A tyrosine juts from a helix of bacterial holo-[acyl-carrier-protein] synthase, with phenylalanines and several arginines for neighbours. This mix of aromatic rings and positive charge is the site for a 64-residue minibinder. All structures and binding changes here come from computation, not from the lab.

The target sequence is: MIVGLGIDVARVDRIEDYLNRFGDRFIARVCTESEQREAARYSHTKSKANHLAGRIAAKEAASKALGTGFSGGVSWKDFEIVRQAGGCPLLRATGVAAQKMSQRGVSNVVLSISHDGGIAAAVVVFEGE

The starting binder is: QKVFKDTDEGFNKLFDYLQKRFENDPEFAAAARKRSGDTDPGASLFKARIDYIIEIFDAQKAAQ

Computed backbone of the complex, before any changes:
């Protein structure tokens, strides 16, 4: 059964502005080291912003599905978006986020990310028994 | 008169300050939600926080 649901959208141009203004400073606040290395593979600011907008939307959607936001010890870095073989994104949780998910009986997480018209959208579903 | 410099250190201090303010000041958080259009009570307000940092840095520069 569904025990949590979250959706978020992020404008790519807004993330691009953040990159132009702050560079890696804002990335370092929200991305794991692995995610920062993945983002560093994008050579153009626009393509990097498009990628990051998807990751940011996914983490925001996850925090909404959990019902906490990034408060009560839940960190942006507690969520990590990893790319599986075939390119599908997976959400992994650690730390306080993982503890709270376990307390709610979350046994599976479904993530989908889509881009169109300068918008990144992400949906996260927490499933439990 | 506290001034947050537009440096790595100033950005980090302001980023943390705004997070605590969103957590501890319901009126401030509500205004940020209205501005962002994200009314979900679980919303992190990350994008609003970055926007406020930009505004604060810009306002400090304009006052020089």
């Amino acid at each position: 059964m569904i025990v949590g649901l979250g959706i978020d959208v992020a404008r790519v141009d807004r993330i691009e502005d953040y990159l132009n203004r702050f560079g890696d400073r804002f990335i370092a606040r929200v991305c794991t080291e692995s995610e920062q290395r993945e983002a560093a593979r994008y050579s153009h600011t626009k393509s990097k912003a498009n990628h990051l907008a998807g990751r940011i939307a996914a983490k925001e959607a996850a925090s909404k599905a959990l019902g906490t936001g990034f408060s009560g010890g839940v960190s942006w870095k507690d969520f990590e978006i990893v790319r599986q073989a075939g390119g599908c994104p997976l959400l992994r949780a650690t730390g306080v986020a993982a503890q709270k998910m376990s307390q709610r009986g979350v046994s599976n997480v479904v993530l989908s990310i889509s881009h169109d018209g300068g918008i990144a959208a992400a949906v996260v579903v927490f499933e439990g028994e | 008169q506290k001034v947050f410099k537009d440096t790595d250190e100033g950005f980090n201090k302001l980023f943390d300050y705004l997070q605590k303010r969103f957590e501890n000041d319901p009126e401030f958080a509500a205004a940020a939600r209205k501005r962002s259009g994200d009314t979900d009570p679980g919303a992190s307000l990350f994008k609003a926080r970055i926007d406020y940092i930009i505004e604060i840095f810009d306002a400090q520069k304009a006052a020089q």

The binder's third helix lies against the target's Tyr18 and Phe22, while aspartates on its first helix pair with the target's Arg25 and Arg29. Each round makes replacements in the reference, the best binder so far.

## Round 1: positions 6 and 46

The double mutation, glutamate in place of Asp6 and leucine in place of Phe46, is predicted to boost affinity greatly. The longer acid switches its salt bridge from the target's Arg25 to Arg21. Leucine keeps the target's Val30 and Trp76 and trades Phe26 for Ile56, while the binder's Gly42 and Ser44 gain backbone hydrogen bonds. A smaller side chain may let that loop settle closer, though neither replacement is tested alone. This becomes the reference.

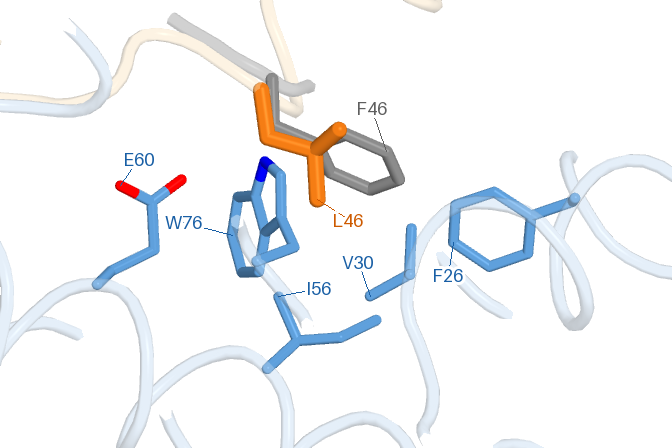
Leucine in place of Phe46 near the target's Phe26, Val30, Ile56 and Trp76, with the old side chain gray, the new one orange and the target blue. Throughout, dashed lines are the polar contacts of just the one model drawn; only those that persist from model to model count as bonds in the text.

## Round 2: positions 47 and 54

Tyrosine in place of Lys47, with lysine in place of Ile54, is likely a major setback. No reliable pose emerges. Lys47 had a salt bridge to the target's Asp8, and Ile54 rested on the target's Tyr18 and Phe22, so either loss could matter.

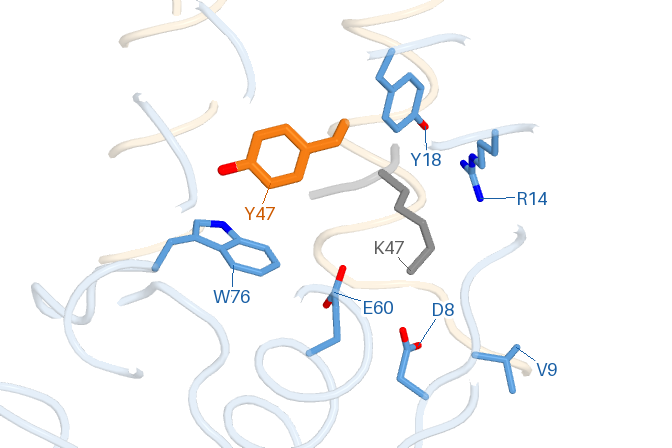
Tyrosine in place of Lys47, overlaid on the earlier pose near the target's Asp8, Arg14 and Tyr18.

## Round 3: positions 7, 33, 47 and 49

For the variant with aspartate in place of Thr7, tyrosine in place of Lys47, and lysines in place of Arg33 and Arg49, predicted affinity improves. Tyr47 gives up the salt bridge but lies against the target's Arg14, Ile15 and Tyr18. The other three hardly reach the target, so the ring is a plausible but unproven contributor, and suspicion for round 2 shifts to Lys54. All four carry forward.

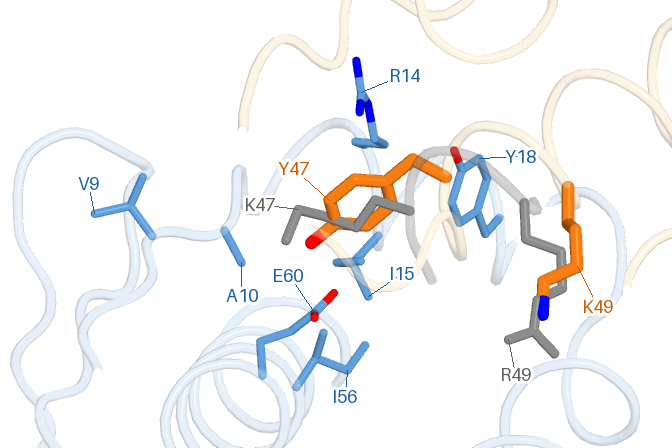
Tyrosine in place of Lys47 and lysine in place of Arg49, with the target's Arg14, Ile15 and Tyr18.

## Round 4: positions 47 and 58

The binder receives histidine in place of Tyr47 and tyrosine in place of Asp58. The predicted outcome is a steep decline. The smaller ring no longer reaches the target's Ile15, and the target's Arg21 loses its salt bridges to both Asp58 and Glu6. Leaving that arginine unpaired may be costly.

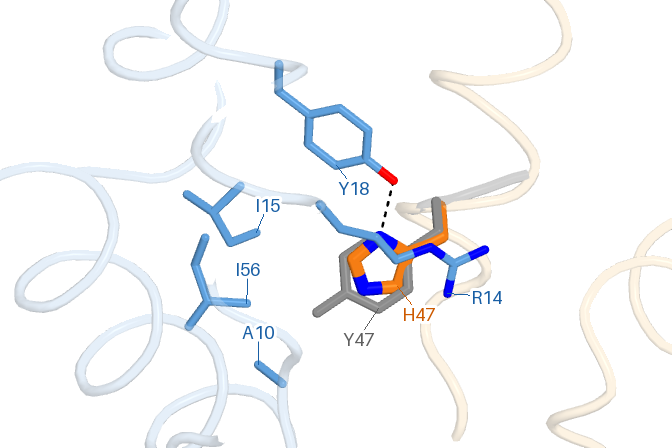
Histidine in place of Tyr47 beside the target's Arg14, Ile15 and Tyr18.

## Round 5: positions 6 and 40

Putting arginine in place of Glu6 and histidine in place of Asp40 is predicted to compromise affinity severely. The binder finds no dependable placement. The two acids had paired with the target's Arg21 and Lys64 respectively, and a new arginine would probably be repelled here.

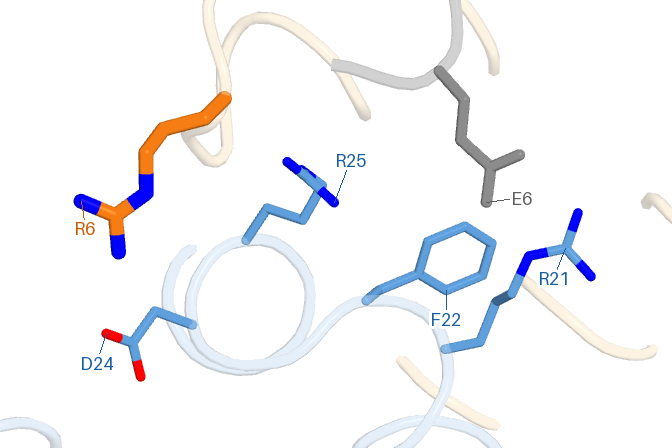
Arginine in place of Glu6, overlaid on the earlier pose near the target's Arg21, Phe22 and Arg25.

## Round 6: positions 15, 43 and 54

Tyrosine in place of Phe15, serine in place of Ala43 and lysine in place of Ile54 are likely a large step back. The pose is uncertain. The first two are modest changes, whereas lysine brings a charge to where isoleucine covered the target's aromatic rings.

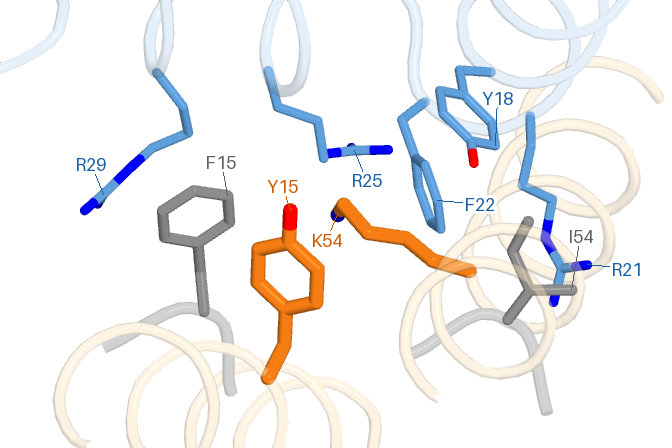
Lysine in place of Ile54 and tyrosine in place of Phe15, overlaid on the earlier pose near the target's Tyr18, Phe22 and Arg29.

## Round 7: positions 15, 43 and 53

With tyrosine in place of Phe15, serine in place of Ala43 and methionine in place of Ile53, computed affinity rises. Tyr15 still leans on the target's Arg29, Ser43 only grazes the target, and Met53 has less contact with the target's Phe22 than isoleucine did. These contacts don't explain the gain. The variant becomes the reference, and its tolerance of Tyr15 and Ser43 implicates Lys54 in round 6.

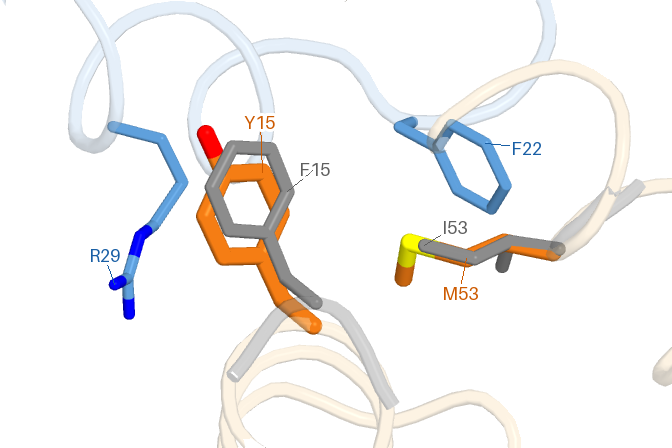
Tyrosine in place of Phe15 and methionine in place of Ile53, with the target's Phe22 and Arg29.

## Round 8: positions 24 and 54

The changes are alanine in place of Asn24 and lysine in place of Ile54. Predicted binding falls sharply, with no trustworthy pose. Asn24 had no lasting target contact, but Ile54 touched the target's Tyr18, Arg21 and Phe22, making it the likelier loss.

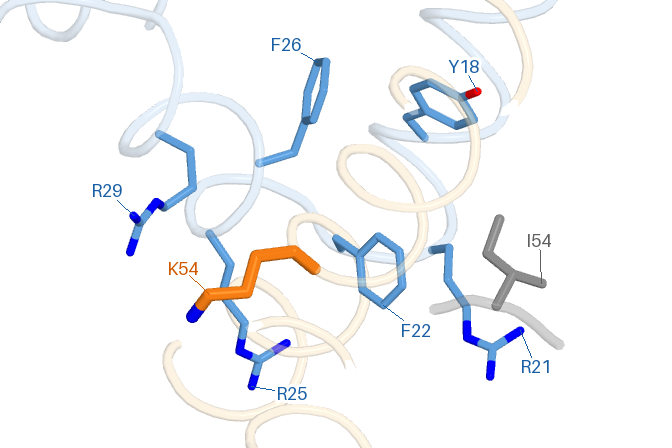
Lysine in place of Ile54, overlaid on the earlier pose near the target's Tyr18, Arg21 and Phe22.

## Round 9: positions 47, 50 and 54

Leucine in place of Tyr47, plus phenylalanines in place of Ile50 and Ile54, is predicted to weaken affinity greatly. The binder adopts a different pose. Leu47 retains only the target's Arg14, Phe50 shifts toward the target's Val30 and Trp76, and Phe54 leaves the target's Tyr18. The new rings may be too bulky for the original fit.

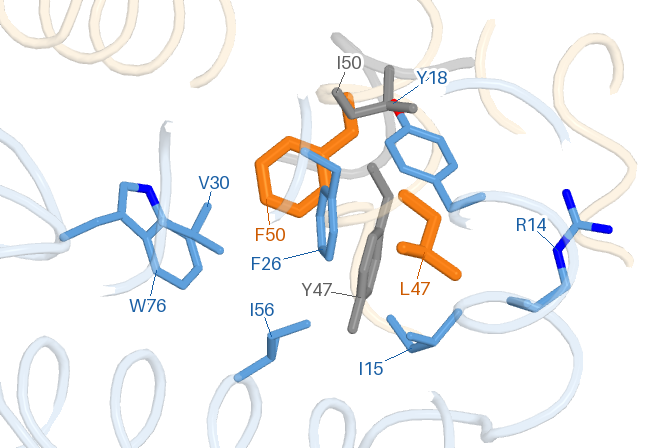
Phenylalanine in place of Ile50 and leucine in place of Tyr47, with the target's Arg14, Tyr18, Phe26 and Trp76.

## Round 10: positions 6, 46 and 51

Arginine in place of Glu6, methionine in place of Leu46 and isoleucine in place of Asp51 are likely a serious setback. No convincing complex forms. Arginine again reverses the charge facing the target's Arg21, isoleucine cannot keep Asp51's side-chain hydrogen bonding, and methionine reshapes a hydrophobic contact. Their effects cannot be separated.

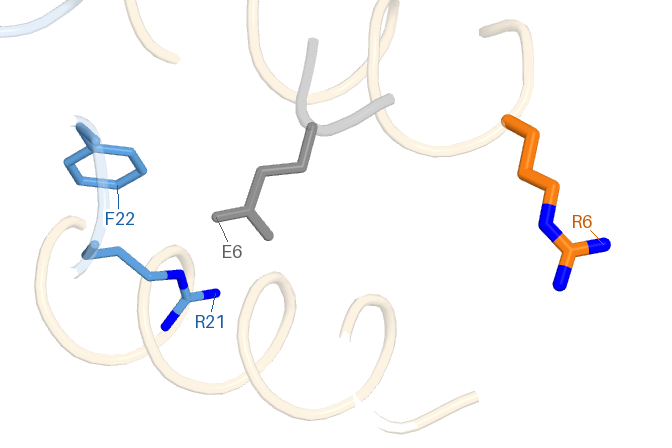
Arginine in place of Glu6, overlaid on the earlier pose beside the target's Arg21 and Phe22.

## Round 11: positions 15, 40, 44 and 46

For the variant with glutamates in place of Tyr15 and Asp40, tyrosine in place of Ser44 and isoleucine in place of Leu46, modelled affinity declines steeply. Glu15 gains a salt bridge to the target's Arg29, but Glu40 loses the one to Lys64. Tyr44 drops serine's hydrogen bonds to the target's Glu60, and Ile46 leaves the target's Phe26 and Val30 for Glu60 and Phe70. The new contacts apparently cannot offset the losses.

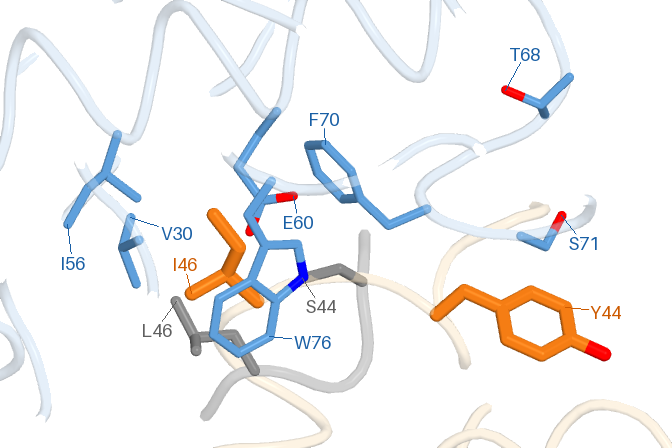
Isoleucine in place of Leu46 and tyrosine in place of Ser44, with the target's Val30, Glu60, Phe70 and Trp76.

## Round 12: positions 13 and 54

The binder takes glutamate in place of Lys13 and lysine in place of Ile54. The expected result is much weaker binding, and the pose is unresolved. Lys13 had no stable target contact, which again points to a positive charge sitting badly beside the target's Arg21 and its neighbouring rings.

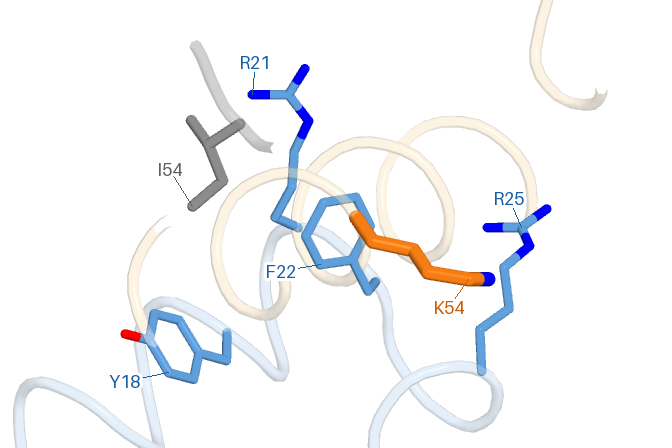
Lysine in place of Ile54, overlaid on the earlier pose near the target's Tyr18, Arg21, Phe22 and Arg25.

## Round 13: positions 6, 7, 47 and 57

Leucine in place of Glu6, threonine in place of Asp7, tryptophan in place of Tyr47 and tyrosine in place of Phe57 are predicted to cut affinity heavily. Leu6 forfeits the salt bridge to the target's Arg21. Trp47 reaches the target's Ala10 and Ile15 but leaves Tyr18, against which the binder's Asp51 also stops packing. Those losses may outweigh Tyr57's added contact with the target's Arg21.

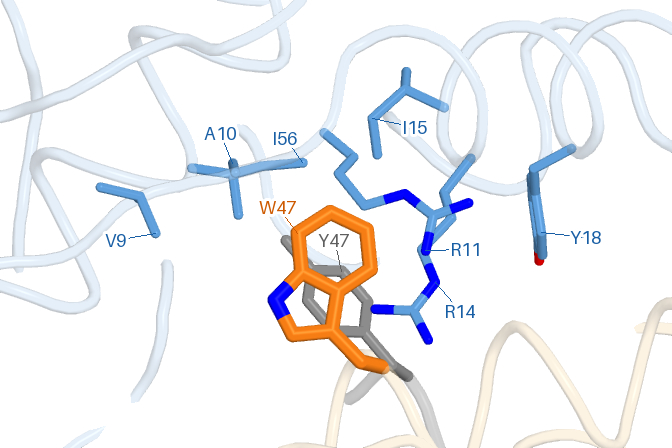
Tryptophan in place of Tyr47 among the target's Ala10, Arg14, Ile15 and Tyr18.

## Round 14: positions 35 and 54

Lysines in place of Arg35 and Ile54 are likely a major setback. The model offers no credible pose. Position 35 keeps its charge and had no regular target contact, so losing Ile54's hydrophobic packing is the more plausible cause.

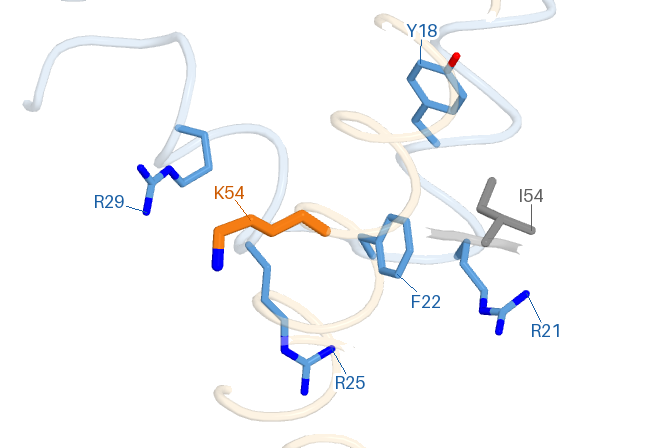
Lysine in place of Ile54, overlaid on the earlier pose near the target's Tyr18, Arg21 and Phe22.

## Round 15: positions 7 and 54

For the variant with serine in place of Asp7 and valine in place of Ile54, predicted affinity declines, though less drastically. Position 7 only brushes the target's Arg25 either way. Valine holds the target's Arg21 and Phe22 but misses Tyr18, suggesting that reach matters here as well as hydrophobicity.

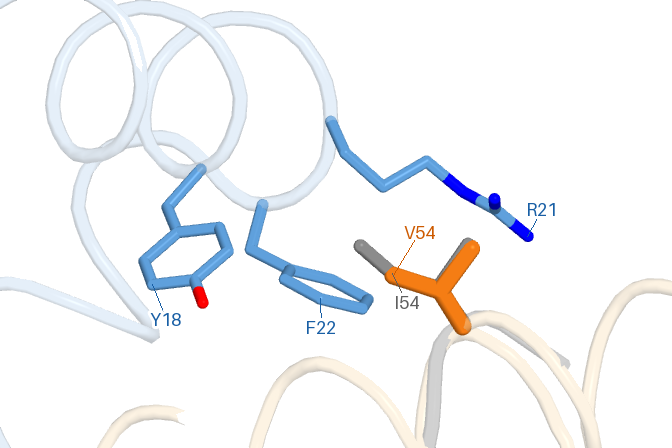
Valine in place of Ile54 beside the target's Tyr18, Arg21 and Phe22.

## Round 16: positions 8, 15, 47 and 58

The binder gets histidine in place of Asp8, isoleucine in place of Tyr15, valine in place of Tyr47 and arginine in place of Asp58. Predicted binding drops greatly, leaving no reliable pose. The acids that paired with the target's Arg25 and Arg21 vanish along with two packing rings, and any of these losses could contribute.

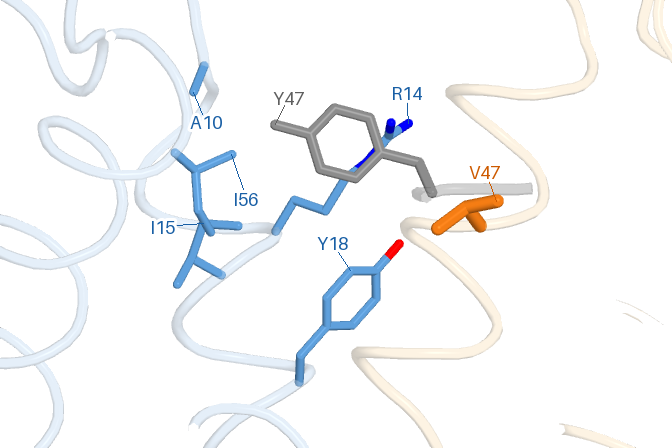
Valine in place of Tyr47, overlaid on the earlier pose near the target's Arg14, Ile15 and Tyr18.

## What the predictions favor

The best design is the round 7 variant, which carries the replacements from rounds 1, 3 and 7. It has a confidently modelled interface and is predicted to bind far better than the start.

Its sequence is: QKVFKEDDEGFNKLYDYLQKRFENDPEFAAAAKKRSGDTDPGSSLLYAKIDYMIEIFDAQKAAQ

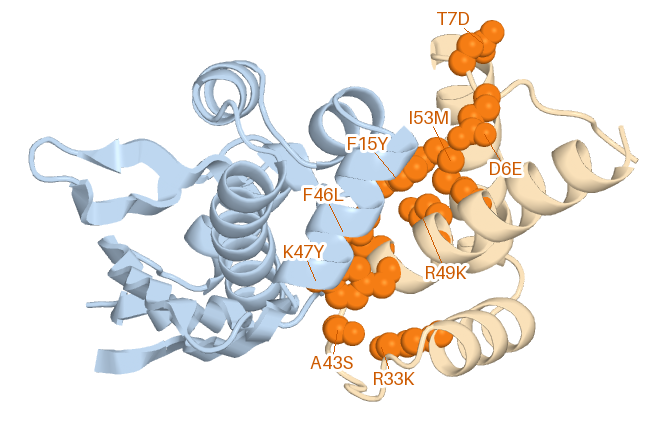
The final complex, with the target pale blue, the binder pale orange and side chains that differ from the start as orange spheres.

The predictions favor a closely fitted hydrophobic strip on the binder's third helix. Leu46 meets the target's Phe26, Val30 and Trp76, while Ile50, Ile54 and Phe57 cover the target's Phe22, the isoleucines also reaching Tyr18. At position 47, tyrosine spans the target's Arg14 and Tyr18. Variants with histidine, leucine, tryptophan or valine there all fare worse, though always alongside other replacements.

Around that strip, the predictions favor acids facing the target's positive charges: the binder's Glu6 and Asp58 for Arg21, Asp8 for Arg25, Asp16 for Arg29 and Asp40 for Lys64. The binder's Ser44 and Asp51 add hydrogen bonds to the target's Glu60 and Tyr18 respectively.

The clearest thing to avoid is lysine at binder position 54, where every variant carrying it loses a reliable pose. The predictions also lean against arginine at 6 or 58, a shorter side chain at 54, and bulky rings at 50 and 54 together.